Designing a minibinder against a BLUF domain-containing protein

The target is a BLUF domain-containing protein, with this sequence: MSLFRIVYVSDAVGDAGVGLLPLIDIIGASDRNNRRDHVTGVLMRHDGRFFQAIEGARVDLDRLLGRLRADRRHTNIRILADLVIDQRLFPGWAMAQMDASPGLERLLSEGLDHPSASASADRIVSEASRSLAAVS

The starting binder, and first baseline, is: HSRYTIEEIEEIFKKLFGFEDFDLKVFDAELLDPNRVQVVLKLRDKKTGQEFPTAKNISIETLKKYGIDYEDLKELIKER

Co-folded model of the target and the binder:
């Protein structure tokens, strides 16, 4: 019954960091798997990194993390947050995608390798939720 | 009055962003700075019917190149 949010950053491998087709493939696969597992979230790609927030039940998120760790399109997964939440920030969306706004570019490039990475992650997730709210 | 309908702009965006395999609807446009706009879209996979939101950045210059005025786009979104 409890909901969780996990936020991570990873390093994209090869064309996954830049190509349109790899991004579309990731979004499509994420949408199918996350709908099956009642997982919601957002994906950003910037400067050769993936930033993702995922929301759902503990067992579903842990299973998804297992798949993410095995995915060869990225490496060096670093968990930035693992929180109990009261409400989803991305309700109804198995995988949203967002380009970095100017205010988030530096956080995505530099702010996630710093001791304050959790605060940077919170800011990125909040901004993404705000920007995508028009669809909800 | 606008050169395009919202549906015509949505077809332009499909081509511009590489989403030809999706149905695309525009839900919002916000000026990020004097030169850049973020458009908030909902994509629908034509084969599966699955939908997901996406937010894409686009320059004012690129919008103008395709004959799209930012203020007109905002008004068309409001009229929907």
């Amino acid at each position: 019954m409890s909901l969780f949010r996990i936020v991570y950053v990873s390093d994209a491998v090869g064309d996954a960091g830049v190509g349109l087709l790899p991004l579309i493939d990731i979004i499509g696969a994420s949408d199918r798997n996350n709908r099956r597992d009642h997982v919601t979230g957002v994906l950003m790609r910037h400067d050769g990194r993936f930033f993702q927030a995922i929301e759902g039940a503990r067992v579903d998120l842990d299973r998804l993390l297992g798949r993410l760790r095995a995915d060869r399109r990225h490496t060096n997964i670093r968990i930035l947050a693992d929180l109990v939440i009261d409400q989803r920030l991305f309700p109804g969306w198995a995988m949203a995608q967002m380009d970095a706004s100017p205010g988030l570019e530096r956080l995505l490039s530099e702010g996630l390798d710093h001791p304050s990475a959790s605060a940077s992650a919170d800011r990125i997730v909040s901004e993404a939720s705000r920007s995508l709210a028009a669809v909800s | 009055h606008s050169r395009y309908t919202i549906e015509e702009i949505e077809e332009i965006f499909k081509k511009l962003f590489g989403f030809e395999d999706f149905d695309l609807k525009v839900f919002d446009a916000e000026l990020l700075d004097p030169n850049r706009v973020q458009v908030v879209l909902k994509l629908r996979d034509k084969k599966t019917g699955q939908e997901f939101p996406t937010a894409k950045n686009i320059s004012i210059e690129t919008l103008k190149k395709y004959g799209i005025d930012y203020e007109d786009l905002k008004e068309l979104i409001k009229e929907r």

Every structure and outcome here is a computational prediction, and none has been confirmed by experiment.

What does F27I+T54H do to the starting binder? The design ranks worse and is set aside. In the baseline, binder F27 rests against target A134 and V135, while binder T54 hydrogen-bonds to target Q97, including its backbone. The mutant has no reliably predicted binding position. Histidine may be too bulky beside Q97, but the two mutations cannot be judged separately.

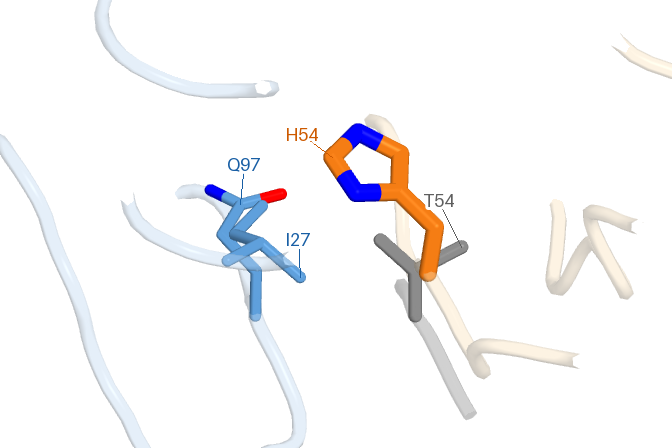
T54H is shown with target I27 and Q97, with the old side chain in gray, the new one in orange and target residues in blue. These views use one predicted model apiece and draw its polar contacts as dashes; the discussion ignores those that don't recur across predictions.

How does F27K+L41Q fare? It ranks better and becomes the baseline. Binder K27 still lies against target V135, plausibly through lysine's long hydrocarbon stem, but gives up A134. Binder position 41 only grazes target V135, as leucine or as glutamine. Elsewhere, binder F52 loses its packing with target I27, and binder T54 some contact with target Q97. These contacts do not explain the gain.

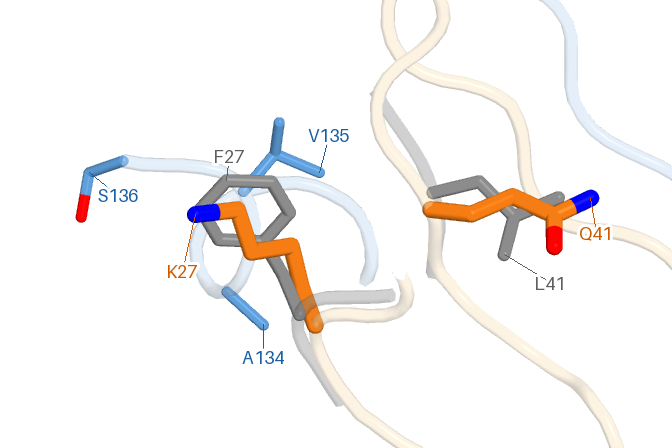
F27K+L41Q is shown with target A134, V135 and S136.

What happens with Q38Y+P53M? The modelled interface deteriorates sharply, so the baseline stays. Binder Q38 normally hydrogen-bonds to the backbone of target D99. Binder P53, in the third strand, nestles against target A96 and V135 and forms a backbone hydrogen bond with Q97. Both replacements are larger and may crowd these sites, although the mutant's placement is too uncertain to tell.

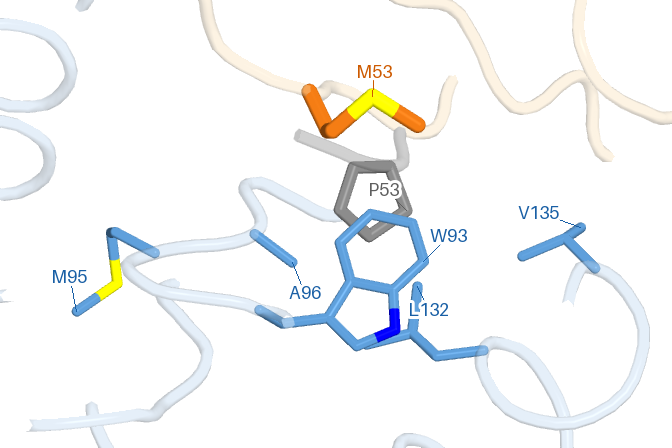
P53M is shown among target W93, M95, A96, L132 and V135.

Where does L32F+P53L rank? Far worse than the baseline, and it is dropped. Binder L32 ordinarily touches target S101 and P102, and binder P53 fits its compact ring against target A96 and V135. Both positions remain hydrophobic, yet no convincing complex forms in the model, which suggests that shape matters in at least one of them.

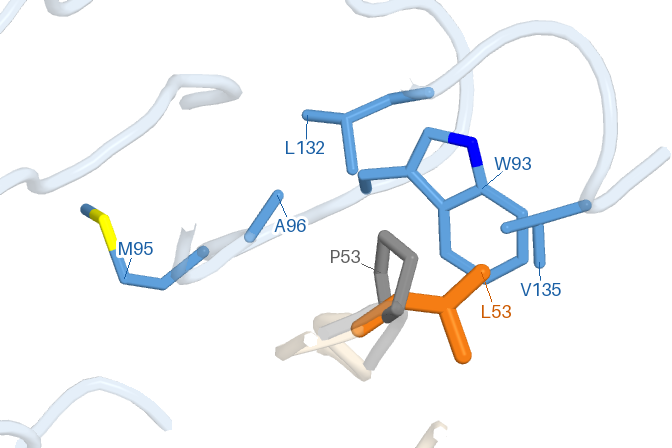
P53L is laid onto the earlier design's pose, with target W93, M95, A96, L132 and V135.

What does Q38F do alone? The design ranks far worse and is discarded. Phenylalanine cannot make the hydrogen bond that binder Q38 offers the backbone of target D99, and the binder no longer has a well-defined placement. This mutation is enough to do the damage, perhaps through the lost polar group, the added bulk or both.

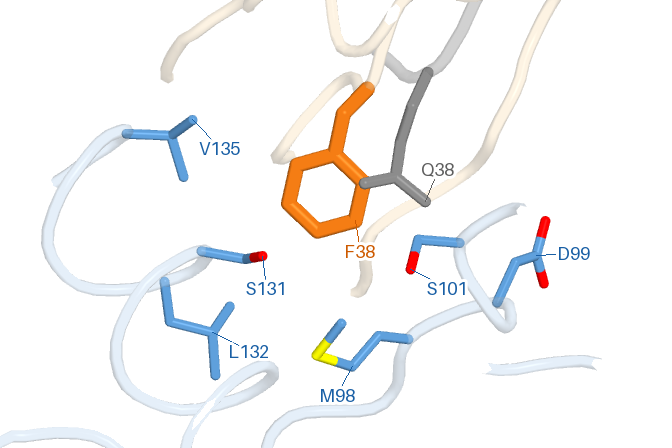
Q38F is shown with target M98, D99, S101, S131, L132 and V135.

How does the interface respond to V40G? The design ranks about the same, and the baseline keeps valine. Binder V40 only brushes target S131, A134 and V135 here, and glycine retains a faint contact with V135. Binder F52 regains target I27, while binder K42 loses target V135. The valine side chain seems to contribute little in this setting.

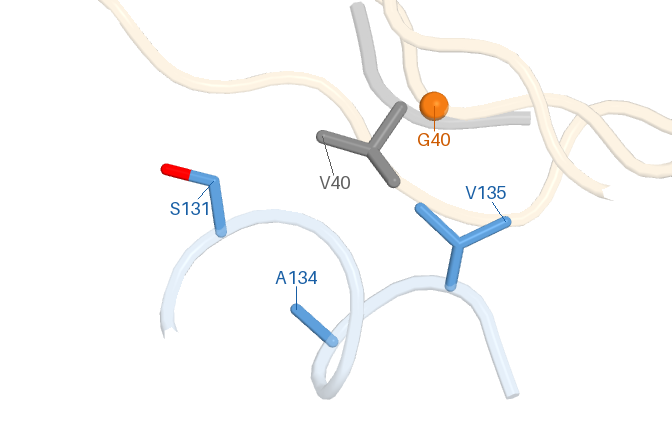
V40G is shown beside target S131, A134 and V135.

What comes of F19G+K56N? The modelled interface deteriorates greatly, and neither mutation is kept. Binder K56 lies along target D99 and forms a salt bridge that neutral asparagine cannot reproduce. Binder F19 sits in a loop without lasting target contact, though glycine there might loosen the fold. With no trustworthy pose for the mutant, either change could be responsible.

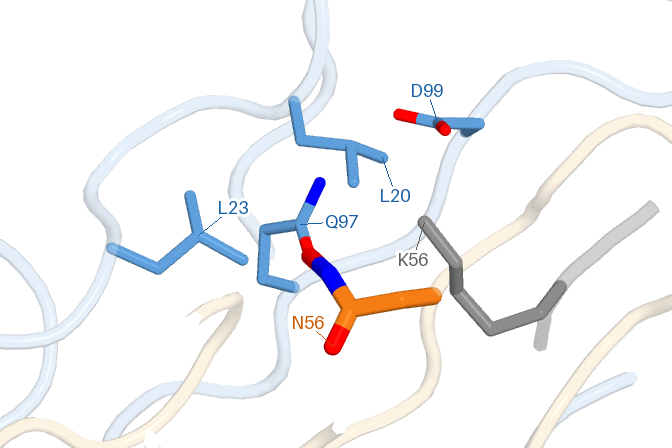
K56N is shown with target L20, L23, Q97 and D99.

And F52I+K56M? The ranking is essentially unchanged, so the baseline stands. Binder M56 stays against target D99 but has no charge for a salt bridge. Binder I52 packs against target L23, where F52 only skims target M95, and binder F22 picks up target I24. The salt bridge is thus dispensable in this combination, possibly because new hydrophobic contacts offset its loss.

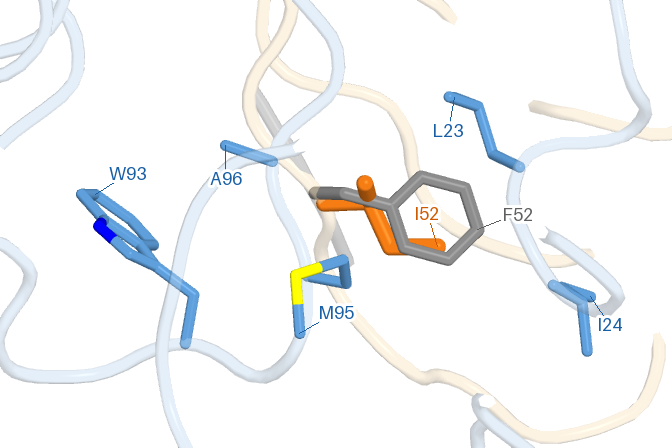
F52I is shown with target L23, I24, W93, M95 and A96.

What is the effect of D33A+A55T? This design ranks far worse and goes no further. Binder D33 has only a glancing contact with target P102, but binder A55 pairs its backbone with target Q97 and D99 and tucks against M98. Branched threonine may not fit where the chains run so close. That remains an inference, since two residues change and the new pose is unreliable.

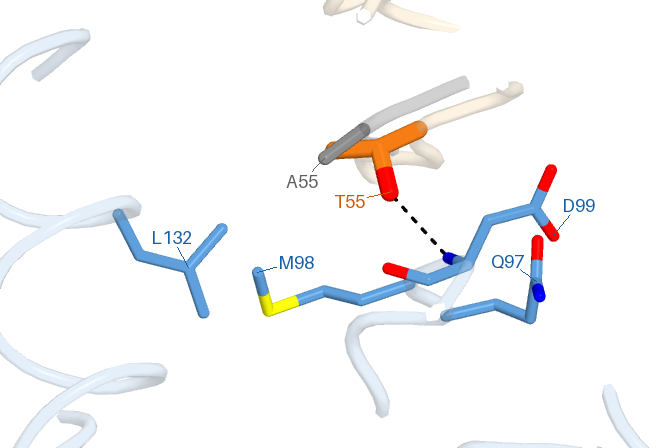
A55T is shown with target Q97, M98, D99 and L132.

How does L32V+K56A compare with the baseline? It ranks far worse and is dropped. Valine shortens the binder side chain that reaches target S101 and P102, and alanine removes the charge and long stem that engage target D99. No dependable placement emerges, perhaps because both contacts are trimmed with nothing to compensate.

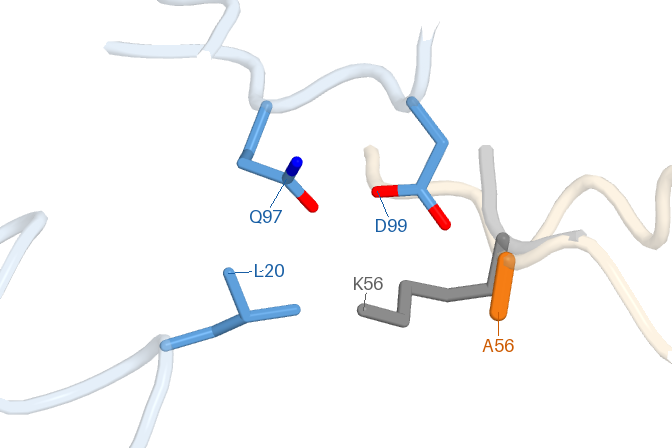
K56A is laid onto the earlier design's pose, with target L20, Q97 and D99.

What follows from L31P+Q41L? The modelled interface deteriorates severely, leaving the baseline in place. Binder L31 has no consistent target contact, binder Q41 hardly reaches target V135, and the mutant's contacts cannot be assigned. Q41L merely restores the starting residue, so suspicion falls on proline, which lacks a backbone NH and could disrupt the binder's first strand.

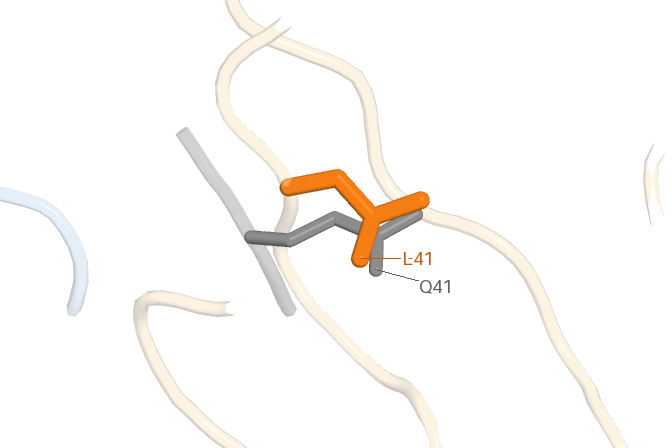
Q41L is shown, with no target residue close enough to draw.

Where does D33F+N57H land? It ranks far worse, and both mutations are discarded. Binder N57 hydrogen-bonds through its backbone to target D99 and through its side chain to the backbone of target A100. Histidine may not match that geometry, while phenylalanine adds bulk where binder D33 just reaches target P102. The mutant's uncertain placement leaves the cause open.

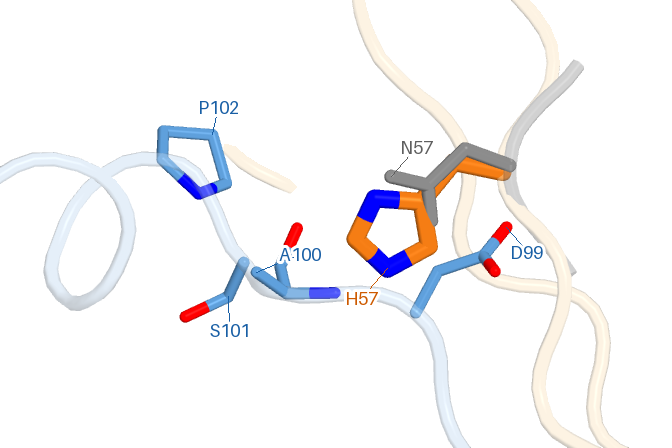
N57H is shown with target D99, A100, S101 and P102.

What about P53I+K56R? The modelled interface deteriorates by a wide margin, and the baseline holds. Arginine keeps the positive charge that pairs with target D99, though in a different shape. Isoleucine replaces the ring lying against target A96 and V135 and frees the backbone from proline's constraint. Again a design lacking binder P53 finds no clear pose, but again a second mutation clouds the cause.

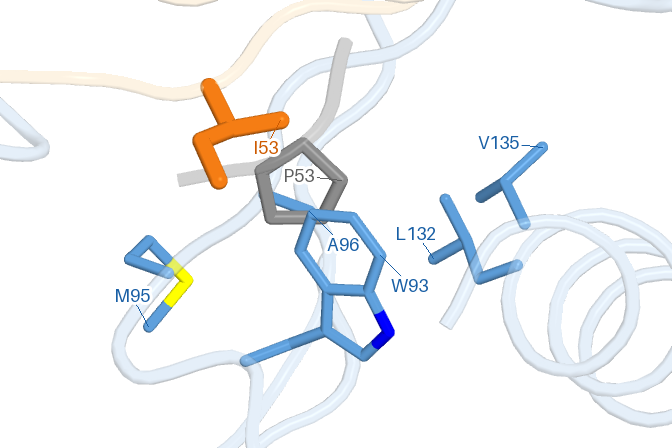
P53I is shown among target W93, M95, A96, L132 and V135.

What does P34E+D45N bring? The modelled interface improves, and this design becomes the baseline. Neither binder position 34, in a loop, nor 45, in the second strand, keeps in contact with the target before or after. Elsewhere, binder F22 and F52 gain packing against I24 and I27, respectively, on a target helix. The benefit appears indirect and cannot be assigned to either mutation.

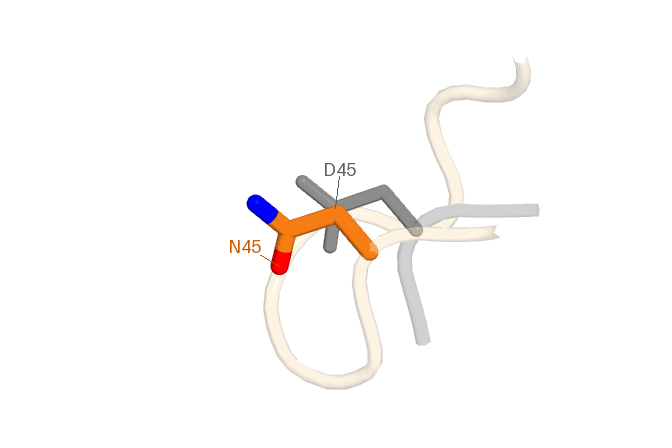
D45N is shown, with no target residue near enough to draw.

How does T54S turn out? It ranks far better and is carried forward. In the baseline, binder T54 simply rests against target Q97, whereas serine hydrogen-bonds to it. Removing the methyl group may let the hydroxyl turn toward its partner, although threonine also makes such a bond in the starting design, so this is probably only part of the explanation. Binder K27 gains target A134, and binder R36 loses its packing with target P102.

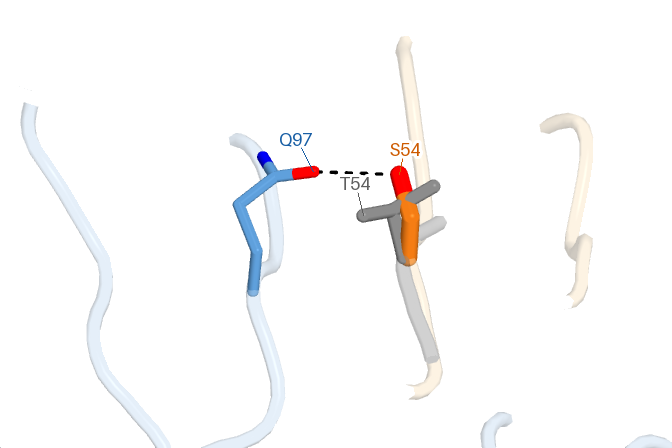
T54S is shown beside target Q97.

What results from R36N+Q38W? The design ranks far worse and is set aside. Asparagine cannot keep the salt bridge between binder R36 and target E105. Binder Q38 now only lightly touches target M98, D99 and S131, and tryptophan may need more room than the site offers. The new pose is unresolved, but the outcome matches the other aromatic replacements at 38.

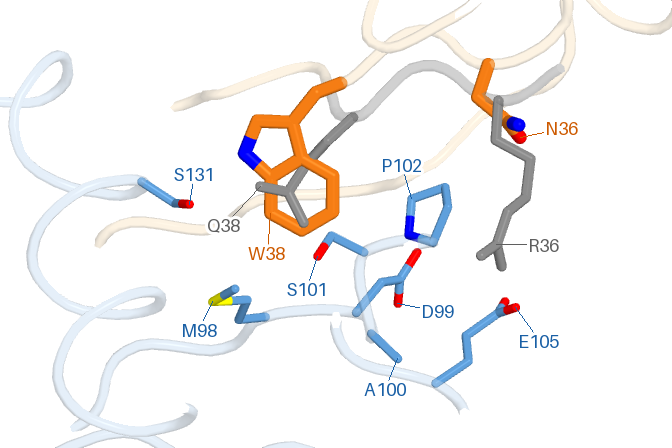
R36N+Q38W is shown with target M98, D99, A100, S101, P102, E105 and S131.

How does P53E+A55S fare? The modelled interface deteriorates steeply, and the baseline is retained. Glutamate brings a charge to the spot where binder P53 meets the hydrophobic target residues W93, A96 and V135. Serine adds a hydroxyl where binder A55 meets target M98. Polar groups plausibly suit neither site, though no credible pose is available to confirm this.

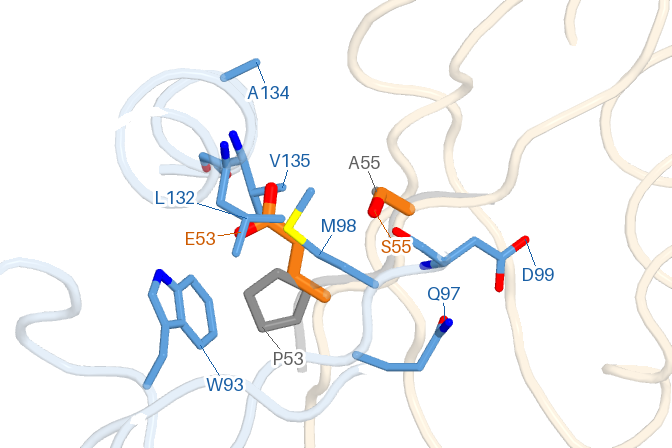
P53E+A55S is laid onto the earlier design's pose, with target W93, Q97, M98, D99, L132, A134 and V135.

The best design carries F27K+P34E+L41Q+D45N+T54S, ranks far better than the start and has a confidently predicted interface. Its sequence is: HSRYTIEEIEEIFKKLFGFEDFDLKVKDAELLDENRVQVVQKLRNKKTGQEFPSAKNISIETLKKYGIDYEDLKELIKER

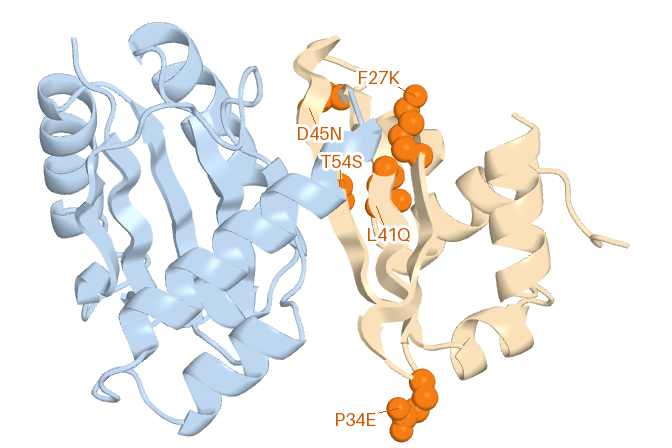
The final complex is shown with the target in pale blue, the binder in pale orange and side chains that differ from the start as orange spheres.

Against this target, the predictions favor a binder strand, positions 53 to 57, that runs along target residues 96 to 100 and pairs backbone to backbone with Q97 and D99. The clearest gain comes from a small hydroxyl side chain, binder S54, beside target Q97. Around it, the favored pattern is compact, nonpolar P53 against target W93, A96 and V135, small A55 against target M98, a long side chain such as K56 along target D99, and polar N57 reaching target A100. Those four preferences rest on paired mutations, and methionine is tolerated at 56 alongside F52I.

On the flanks, the best model places binder F22 and F52 against target I24 and I27, binder K27 against target A134 and V135, binder L32 against target P102, and positive binder R36 opposite target E105. The predictions argue most directly against an aromatic residue at binder position 38. More tentatively, they disfavor replacing binder P53, enlarging A55, shortening K56 or putting proline at position 31 in the first strand.